# Fitting a nanobody to a dihydroneopterin aldolase/epimerase domain

How does a binder grip a surface where glutamates lie among nonpolar and uncharged polar side chains? Covering nonpolar atoms is favorable, but taking water from a charged group is costly unless a partner replaces it. This is the problem posed by a largely helical site on a dihydroneopterin aldolase/epimerase domain-containing protein from Helicobacteraceae.

Target sequence: MTLLIEHLKVEAIIGILPEEREKAQTILVDGSFSYVFAGNYLDYVAIKELITQHLISERFGLLEEALVSLHRELKESFEELTEVNLTLKKPDILRDCLVGASLSKHY

Starting nanobody: QVQLQESGGGLVQPGGSLRLSCAASGFTISDYSMGWFRQAPGKEREFVAASNGDGSRTNYADSVKGRFTISTDNAKNTVYLQMNSLNSGDTAVYYCAALGNPYMLTPRPERYDYWGQGTQVTVSS

This is the structural model for those sequences.
Amino acid sequence: MTLLIEHLKVEAIIGILPEEREKAQTILVDGSFSYVFAGNYLDYVAIKELITQHLISERFGLLEEALVSLHRELKESFEELTEVNLTLKKPDILRDCLVGASLSKHY
Amino acid sequence: QVQLQESGGGLVQPGGSLRLSCAASGFTISDYSMGWFRQAPGKEREFVAASNGDGSRTNYADSVKGRFTISTDNAKNTVYLQMNSLNSGDTAVYYCAALGNPYMLTPRPERYDYWGQGTQVTVSS
């Protein structure tokens, strides 16, 4: 069973530049969350809120650091997860493209 | 100021039961993930159980699954740990902890923001 969360927008401090450390910017999150169904569905609200609150509270520097941390917290909090794919993008950095990072893990 | 106060520890015989309580003040437990950890002498603090504030999501260490139950009482702002079928391996100081993201039920103690002082549980033969 795979849960999809697409086009999640999170306003958070992210990035290593001085101006990025002072003002929140939009992070676009896309993810897929595969799990073994054993009578309980994965709660998509809990997944969405974990991601949102973690990004806001941690004030990550690199998107890659945020990805590594999110994967760890998701698997630890939802032990039924067997595969997680996450993509984080910063849409406001460049006017002519979306830049971001992606990380996929199997469990 | 945030405060966590454990109670209910003591001496118990193998196979016995004990219920620990953790009264929280300075915050509402439903806004937090609440956890129980334990530390035996000479060992690192280990995860026991975690719950969100209404108990709808819980995690347990494998060593306590089926024997221990975490629960909450939001009206009393209190978290409980019911411990059944106790054995000598359960002897430890038990700590209550709180994490400011109620959607995380992580077993890692470094993620938790607030800690109680601990209550001793001793299982003696």
């Amino acid at each position: 069973m795979t849960l999809l969360i697409e086009h999640l927008k999170v306003e958070a401090i992210i990035g290593i530049l001085p101006e990025e450390r002072e003002k929140a910017q939009t992070i676009l999150v896309d993810g897929s969350f595969s799990y073994v169904f054993a009578g309980n569905y994965l709660d998509y609200v809990a997944i969405k809120e974990l991601i949102t609150q973690h990004l806001i509270s941690e004030r990550f520097g690199l998107l890659e650091e945020a990805l590594v941390s999110l994967h760890r917290e998701l698997k630890e909090s939802f032990e039924e997860l067997t595969e997680v794919n996450l993509t984080l993008k910063k849409p406001d950095i460049l006017r002519d493209c979306l830049v971001g990072a992606s990380l996929s893990k199997h469990y | 100021q945030v405060q966590l106060q454990e109670s209910g520890g003591g001496l118990v015989q193998p196979g016995g039961s004990l219920r620990l309580s953790c009264a929280a003040s300075g915050f509402t437990i439903s806004d937090y993930s609440m956890g129980w950890f334990r530390q035996a002498p000479g060992k690192e603090r280990e995860f026991v159980a975690a719950s969100n504030g209404d108990g709808s999501r819980t995690n347990y260490a494998d060593s306590v699954k089926g024997r221990f139950t975490i629960s909450t009482d939001n009206a009393k702002n209190t978290v409980y740990l019911q411990m059944n079928s106790l054995n000598s391996g359960d002897t430890a100081v038990y700590y209550c902890a709180a994490l400011g993201n109620p959607y995380m039920l992580t077993p890692r103690p470094e993620r938790y923001d607030y800690w109680g002082q601990g209550t001793q549980v001793t299982v003696s033969s």

All structures and binding effects here are computed, not measured, and may be mistaken. Numbering runs sequentially along each chain rather than by an antibody scheme. Mutations are always in the nanobody, and each candidate is compared with the parent, the best design so far.

## Candidate 1: Y103V and P107E

Problem. In the nanobody's CDR3 loop, Y103 lies against target helix residues A46, E49, L50 and Q53, while P107 rests on target E76. What do valine and glutamate do here?

Solution. The candidate scores far below the parent and cannot be placed reliably on the target. Valine may cover too little of the helix, and glutamate may repel E76.

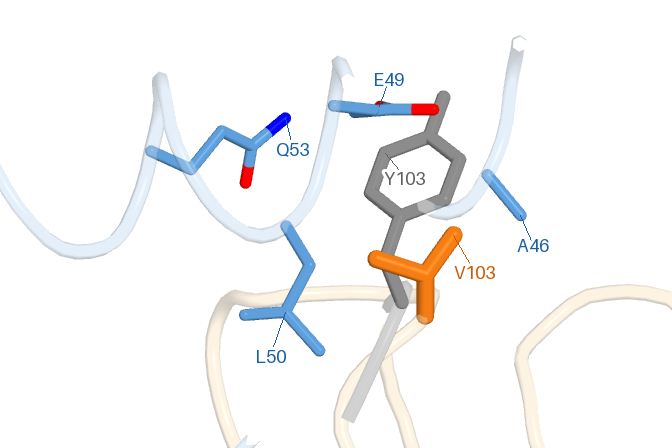
Y103V beside target A46, E49, L50 and Q53, with the old side chain gray, the new one orange and target residues blue. Throughout, dashed lines are the polar contacts of just the one model drawn; the text counts only contacts that most of the models share.

## Candidate 2: Y103P and P107D

Problem. What if the same positions take proline and aspartate?

Solution. Predicted binding is again much weaker, with no dependable pose. Proline lacks the ring's broad face and restricts the backbone, while aspartate would also bring negative charge toward target E76. Either could be responsible.

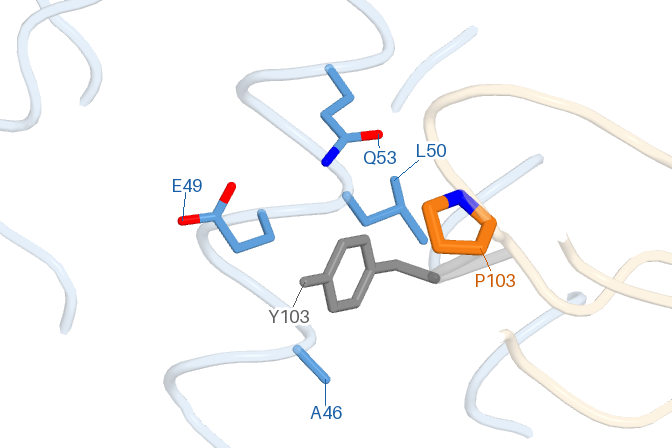
Y103P laid onto the parent's pose, with target A46, E49, L50 and Q53.

## Candidate 3: R57L and R111F

Problem. R57 in CDR2 touches target F78 and hydrogen-bonds to the S77 backbone. R111 in CDR3 hydrogen-bonds to target H54 and forms salt bridges with E58 and E73. How do nonpolar replacements fare?

Solution. They score far below the parent, and the binding position is uncertain. Neither side chain can donate hydrogen bonds or balance the glutamates, which plausibly explains the loss.

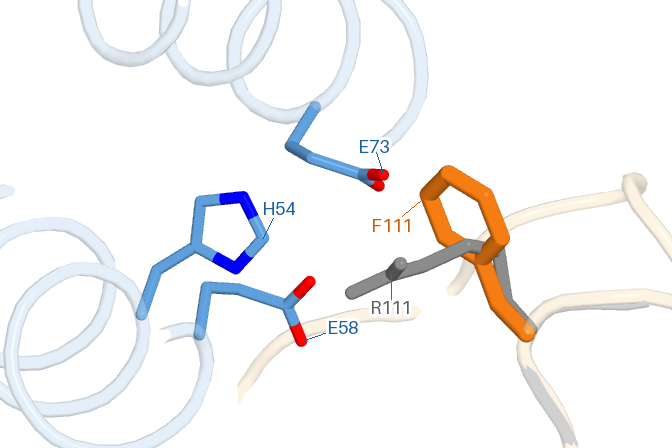
R111F laid onto the parent's pose, with target H54, E58 and E73.

## Candidate 4: Y103F and R108S

Problem. Y103F removes the hydroxyl from the ring on the helix. R108, in CDR3, forms salt bridges with target E73 and E76, although it also lies against the positive R72. What follows when it becomes serine alongside Y103F?

Solution. The pair is predicted to bind far more weakly, without a trustworthy pose. Losing the salt bridges seems the larger disturbance, but this candidate cannot separate the mutations.

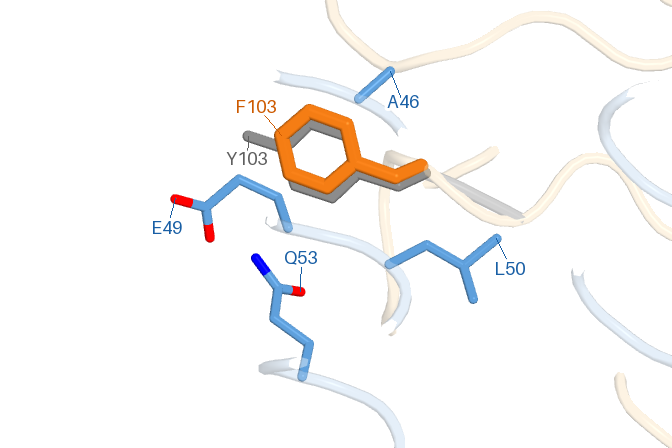
Y103F with target A46, E49, L50 and Q53.

## Candidate 5: P102V and L105F

Problem. In CDR3, P102 only grazes target Q53, and L105 hydrogen-bonds through its backbone to target S77. What do valine and phenylalanine change?

Solution. This candidate scores below the parent. V102 still just brushes Q53, while F105 keeps the backbone bond and adds contact with S77. These contacts do not explain the decline.

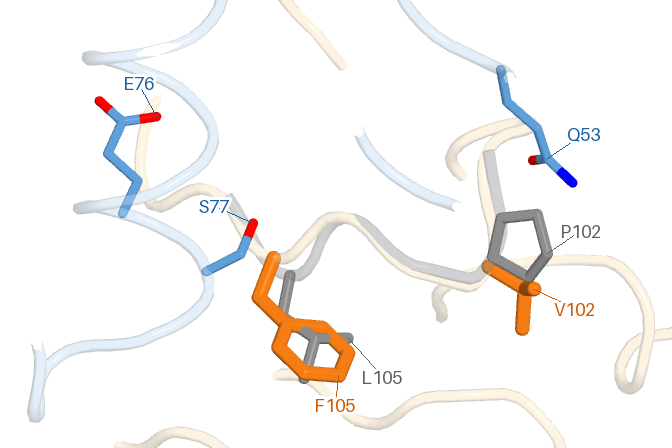
L105F and P102V with target Q53, E76 and S77.

## Candidate 6: P102L and T106N

Problem. Leucine replaces the proline near target Q53, and asparagine replaces CDR3's T106, which hydrogen-bonds to target E76. How does the pair compare?

Solution. It falls far below the parent and yields no reliable complex. Asparagine may not reproduce threonine's bonding geometry, or losing proline may loosen the loop.

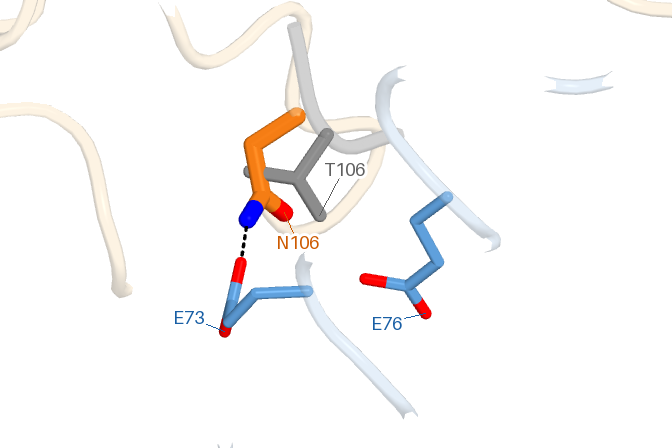
T106N with target E73 and E76.

## Candidate 7: N101Y and R111Y

Problem. N101 in CDR3 touches target Q53, and R111 engages target H54, E58 and E73. What happens when both become tyrosine?

Solution. Predicted binding weakens greatly, and the pose is unresolved. Tyrosine can hydrogen-bond but cannot replace arginine's charge. Extra bulk at 101 could also contribute.

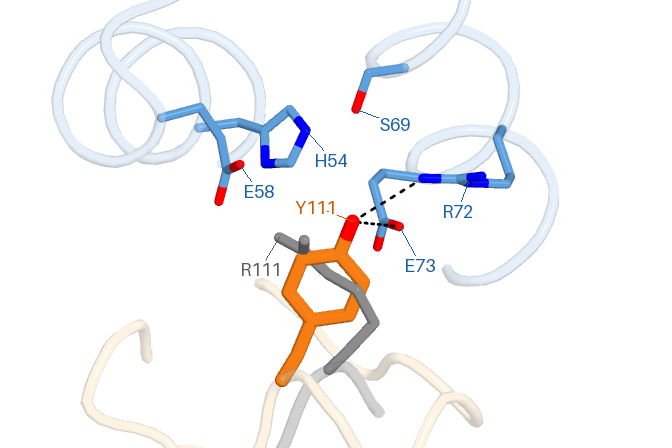
R111Y with target H54, E58, S69, R72 and E73.

## Candidate 8: T106W and R111V

Problem. T106 bonds to target E76, and R111 pairs with target E58 and E73. What comes of a larger residue at 106 and a smaller one at 111?

Solution. The candidate scores far below the parent, with no credible placement. Tryptophan may crowd the helix, and valine would leave the glutamates without their partner.

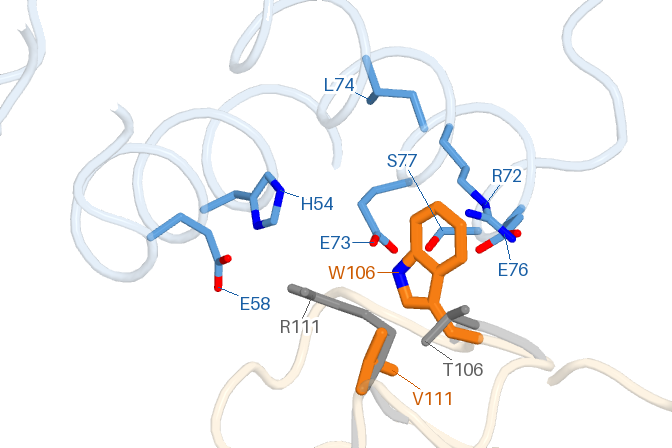
T106W and R111V laid onto the parent's pose, with target H54, E58, R72, E73, L74, E76 and S77.

## Candidate 9: Y103K

Problem. Target E49 is among the residues Y103 touches, together with A46, L50 and Q53. How does a positive lysine compare with the ring?

Solution. It is predicted to bind much more weakly, and no pose is well supported. This lone mutation suggests that the patch needs broad nonpolar coverage more than a partner for E49.

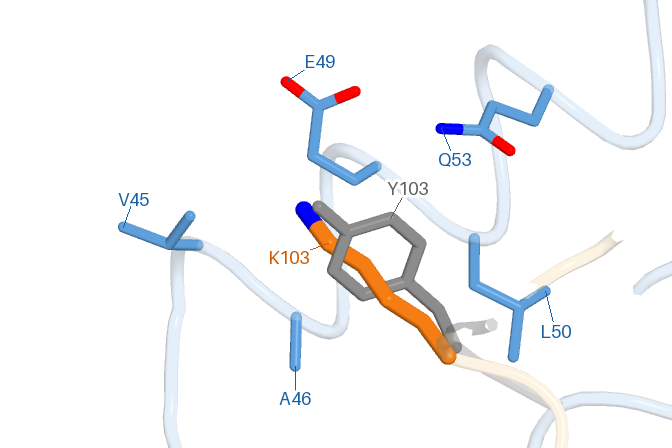
Y103K laid onto the parent's pose, with target V45, A46, E49, L50 and Q53.

## Candidate 10: R108H

Problem. R108 sits between attraction to target E73 and E76 and possible repulsion from R72. What does histidine do to that balance?

Solution. The candidate scores below the parent, and its pose is uncertain. Histidine is shorter and mostly neutral, so the salt bridges are probably worth more than relief from R72.

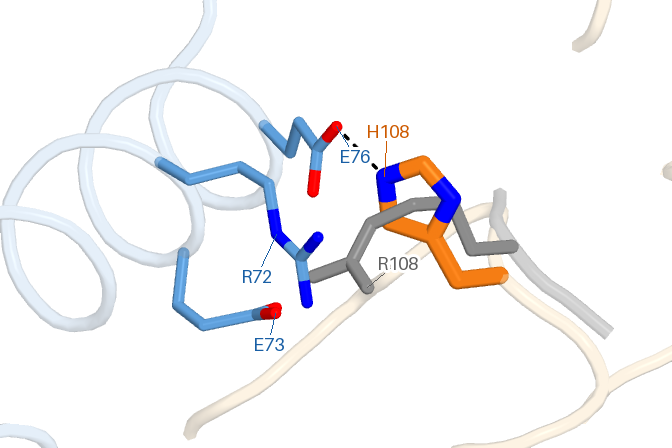
R108H with target R72, E73 and E76.

## Candidate 11: L105R

Problem. L105 meets target S77 through a backbone hydrogen bond. What does an arginine side chain do here?

Solution. It is predicted to bind more tightly, and this candidate becomes the parent. R105 keeps that bond, lies against S77, bonds to its backbone and forms a salt bridge with E79 in the adjoining target loop. The new charge pair likely helps, even though nanobody R57 and N59 lose their bonds to the target backbone.

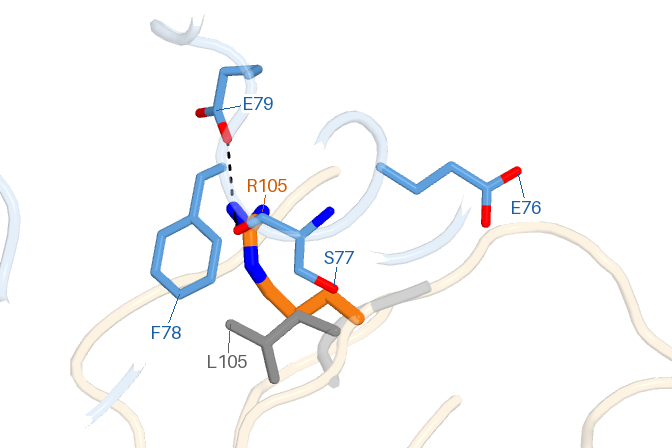
L105R with target E76, S77, F78 and E79.

## Candidate 12: S33A and N59K

Problem. In the new parent, neither S33 in CDR1 nor N59 in CDR2 touches the target steadily. Do alanine and lysine make a difference?

Solution. The pair scores above the parent and is carried forward. A33 makes no steady contact, but K59 lies against target E79, forms a salt bridge with it and bonds to the E76 backbone. Nanobody R57 regains its bond to the backbone of target S77. Lysine is the likelier contributor, though it is not tested alone.

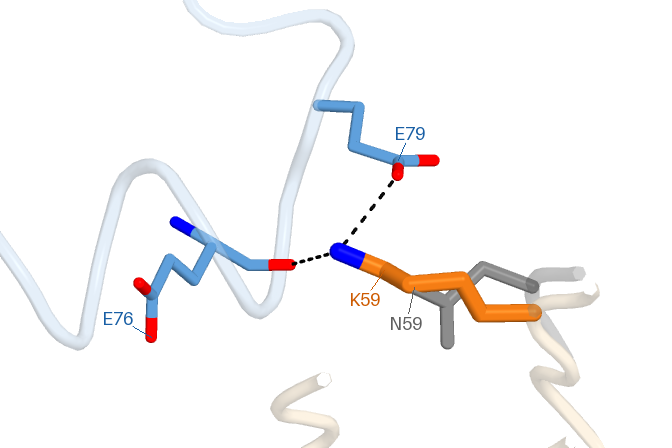
N59K with target E76 and E79.

## Candidate 13: Y103F and R105K

Problem. Y103 still covers target A46, E49, L50 and Q53, while R105 engages target S77 and E79. What do these conservative swaps yield?

Solution. Predicted binding tightens, making this the parent. F103 covers the same residues, so the hydroxyl appears dispensable, which points toward R108S as the trouble in candidate 4. K105 keeps the salt bridge, the S77 contact and the bond from its own backbone. Positions 57, 59 and 105 each lose a bond to the target backbone, so the contacts do not explain the gain.

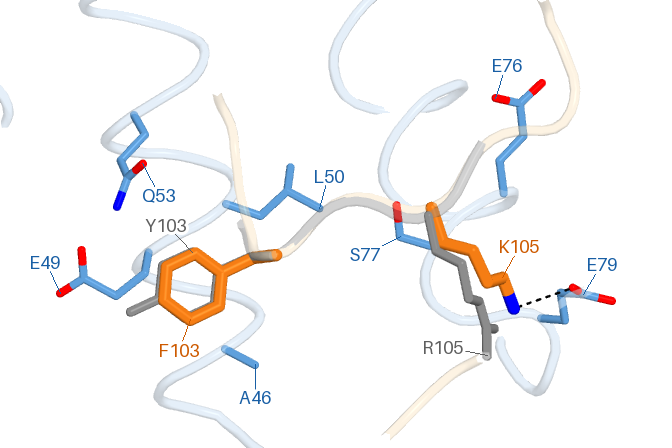
Y103F and R105K with target A46, E49, L50, Q53, E76, S77 and E79.

## Candidate 14: R57L and F103Q

Problem. R57 now touches target F78 and forms a salt bridge with E80, while F103 covers the patch around target L50. How do leucine and glutamine fare?

Solution. They score far below the parent, and the nanobody shifts. Q103 moves to target L42 and D43, bonding to the backbones of Y41 and D43, while L57 only brushes E80. Nanobody N101 trades its bond to the target's L50 backbone for one to A46, and nanobody M104 leaves target H54 and E73. The new bonds apparently cannot repay the lost packing and charge pair.

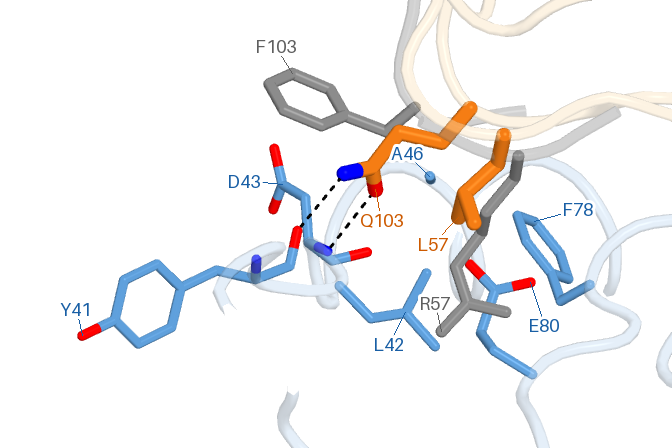
F103Q and R57L, with the old binder laid onto the new pose beside target Y41, L42, D43, A46, F78 and E80.

## Candidate 15: M104A

Problem. M104 in CDR3 nestles against target L50, H54 and E73. What happens when it is cut back to alanine?

Solution. The candidate scores about level with the parent, which is retained. A104 only skims target L50, E73 and S77, but nanobody P107 and R111 gain contact with target E76 and E73, respectively. These neighbors may compensate.

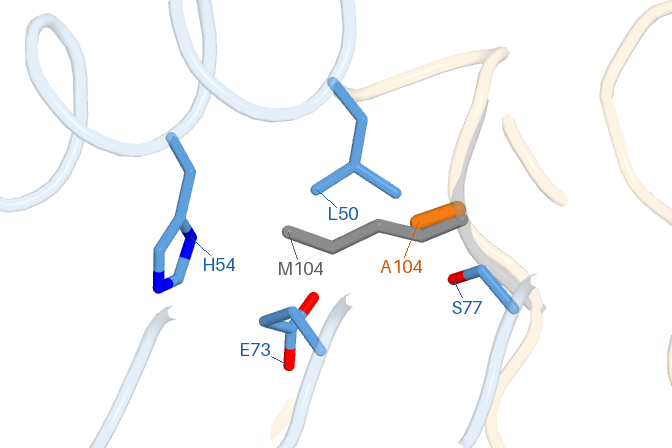
M104A with target L50, H54, E73 and S77.

## Candidate 16: F103Y and R111W

Problem. The ring beside target L50 regains its hydroxyl, and tryptophan replaces the arginine serving target H54, E58 and E73. What is the result?

Solution. Binding is predicted to be far weaker, with no dependable pose. Earlier parents accommodate Y103, so the lost charge at 111 is the stronger suspect.

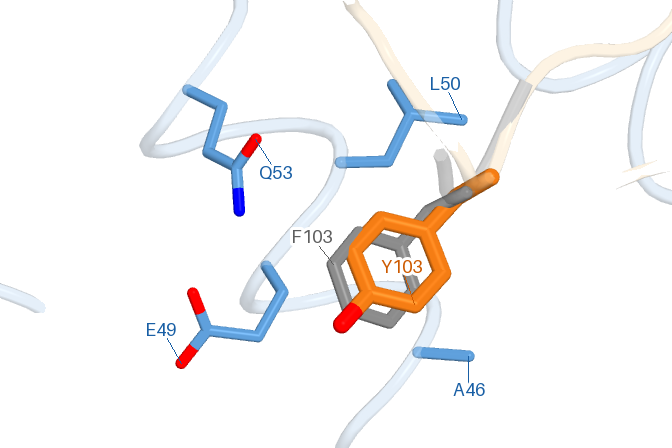
F103Y laid onto the parent's pose, with target A46, E49, L50 and Q53.

## The resulting design

Candidate 13 is the best overall, carrying S33A, N59K, Y103F and L105K. It scores far above the starting nanobody, and its interface is predicted with confidence.

Final sequence: QVQLQESGGGLVQPGGSLRLSCAASGFTISDYAMGWFRQAPGKEREFVAASNGDGSRTKYADSVKGRFTISTDNAKNTVYLQMNSLNSGDTAVYYCAALGNPFMKTPRPERYDYWGQGTQVTVSS

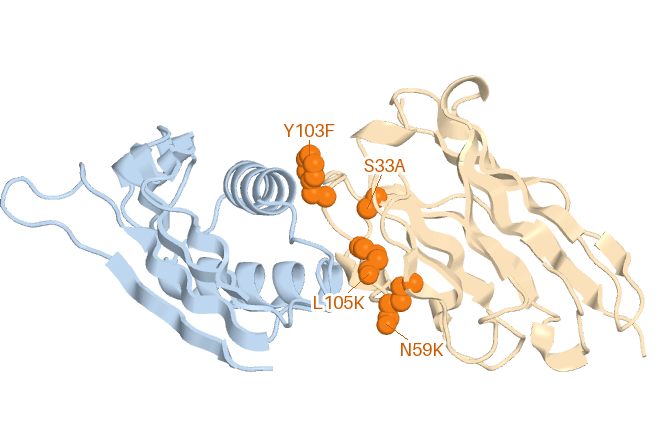
The final complex, with the target pale blue, the binder pale orange and side chains that differ from the start as orange spheres.

## What this target wants

The predictions favor an aromatic ring at nanobody position 103, against target A46, E49, L50 and Q53, together with positive side chains that reach the other glutamates. R108 pairs with target E73 and E76, R111 with E58 and E73, and R57 with E80. Target E79 offers room for improvement through arginine or lysine at 105 and, probably, lysine at 59. Nanobody T106 supplies a hydrogen bond to target E76, whereas M104 can shrink with little predicted effect.

The predictions disfavor nonaromatic residues at 103, even lysine, and histidine at 108. Uncharged replacements at 57 or 111, acids at 107 and substitutions at 102 or 106 also look risky, though each appears only in paired mutations.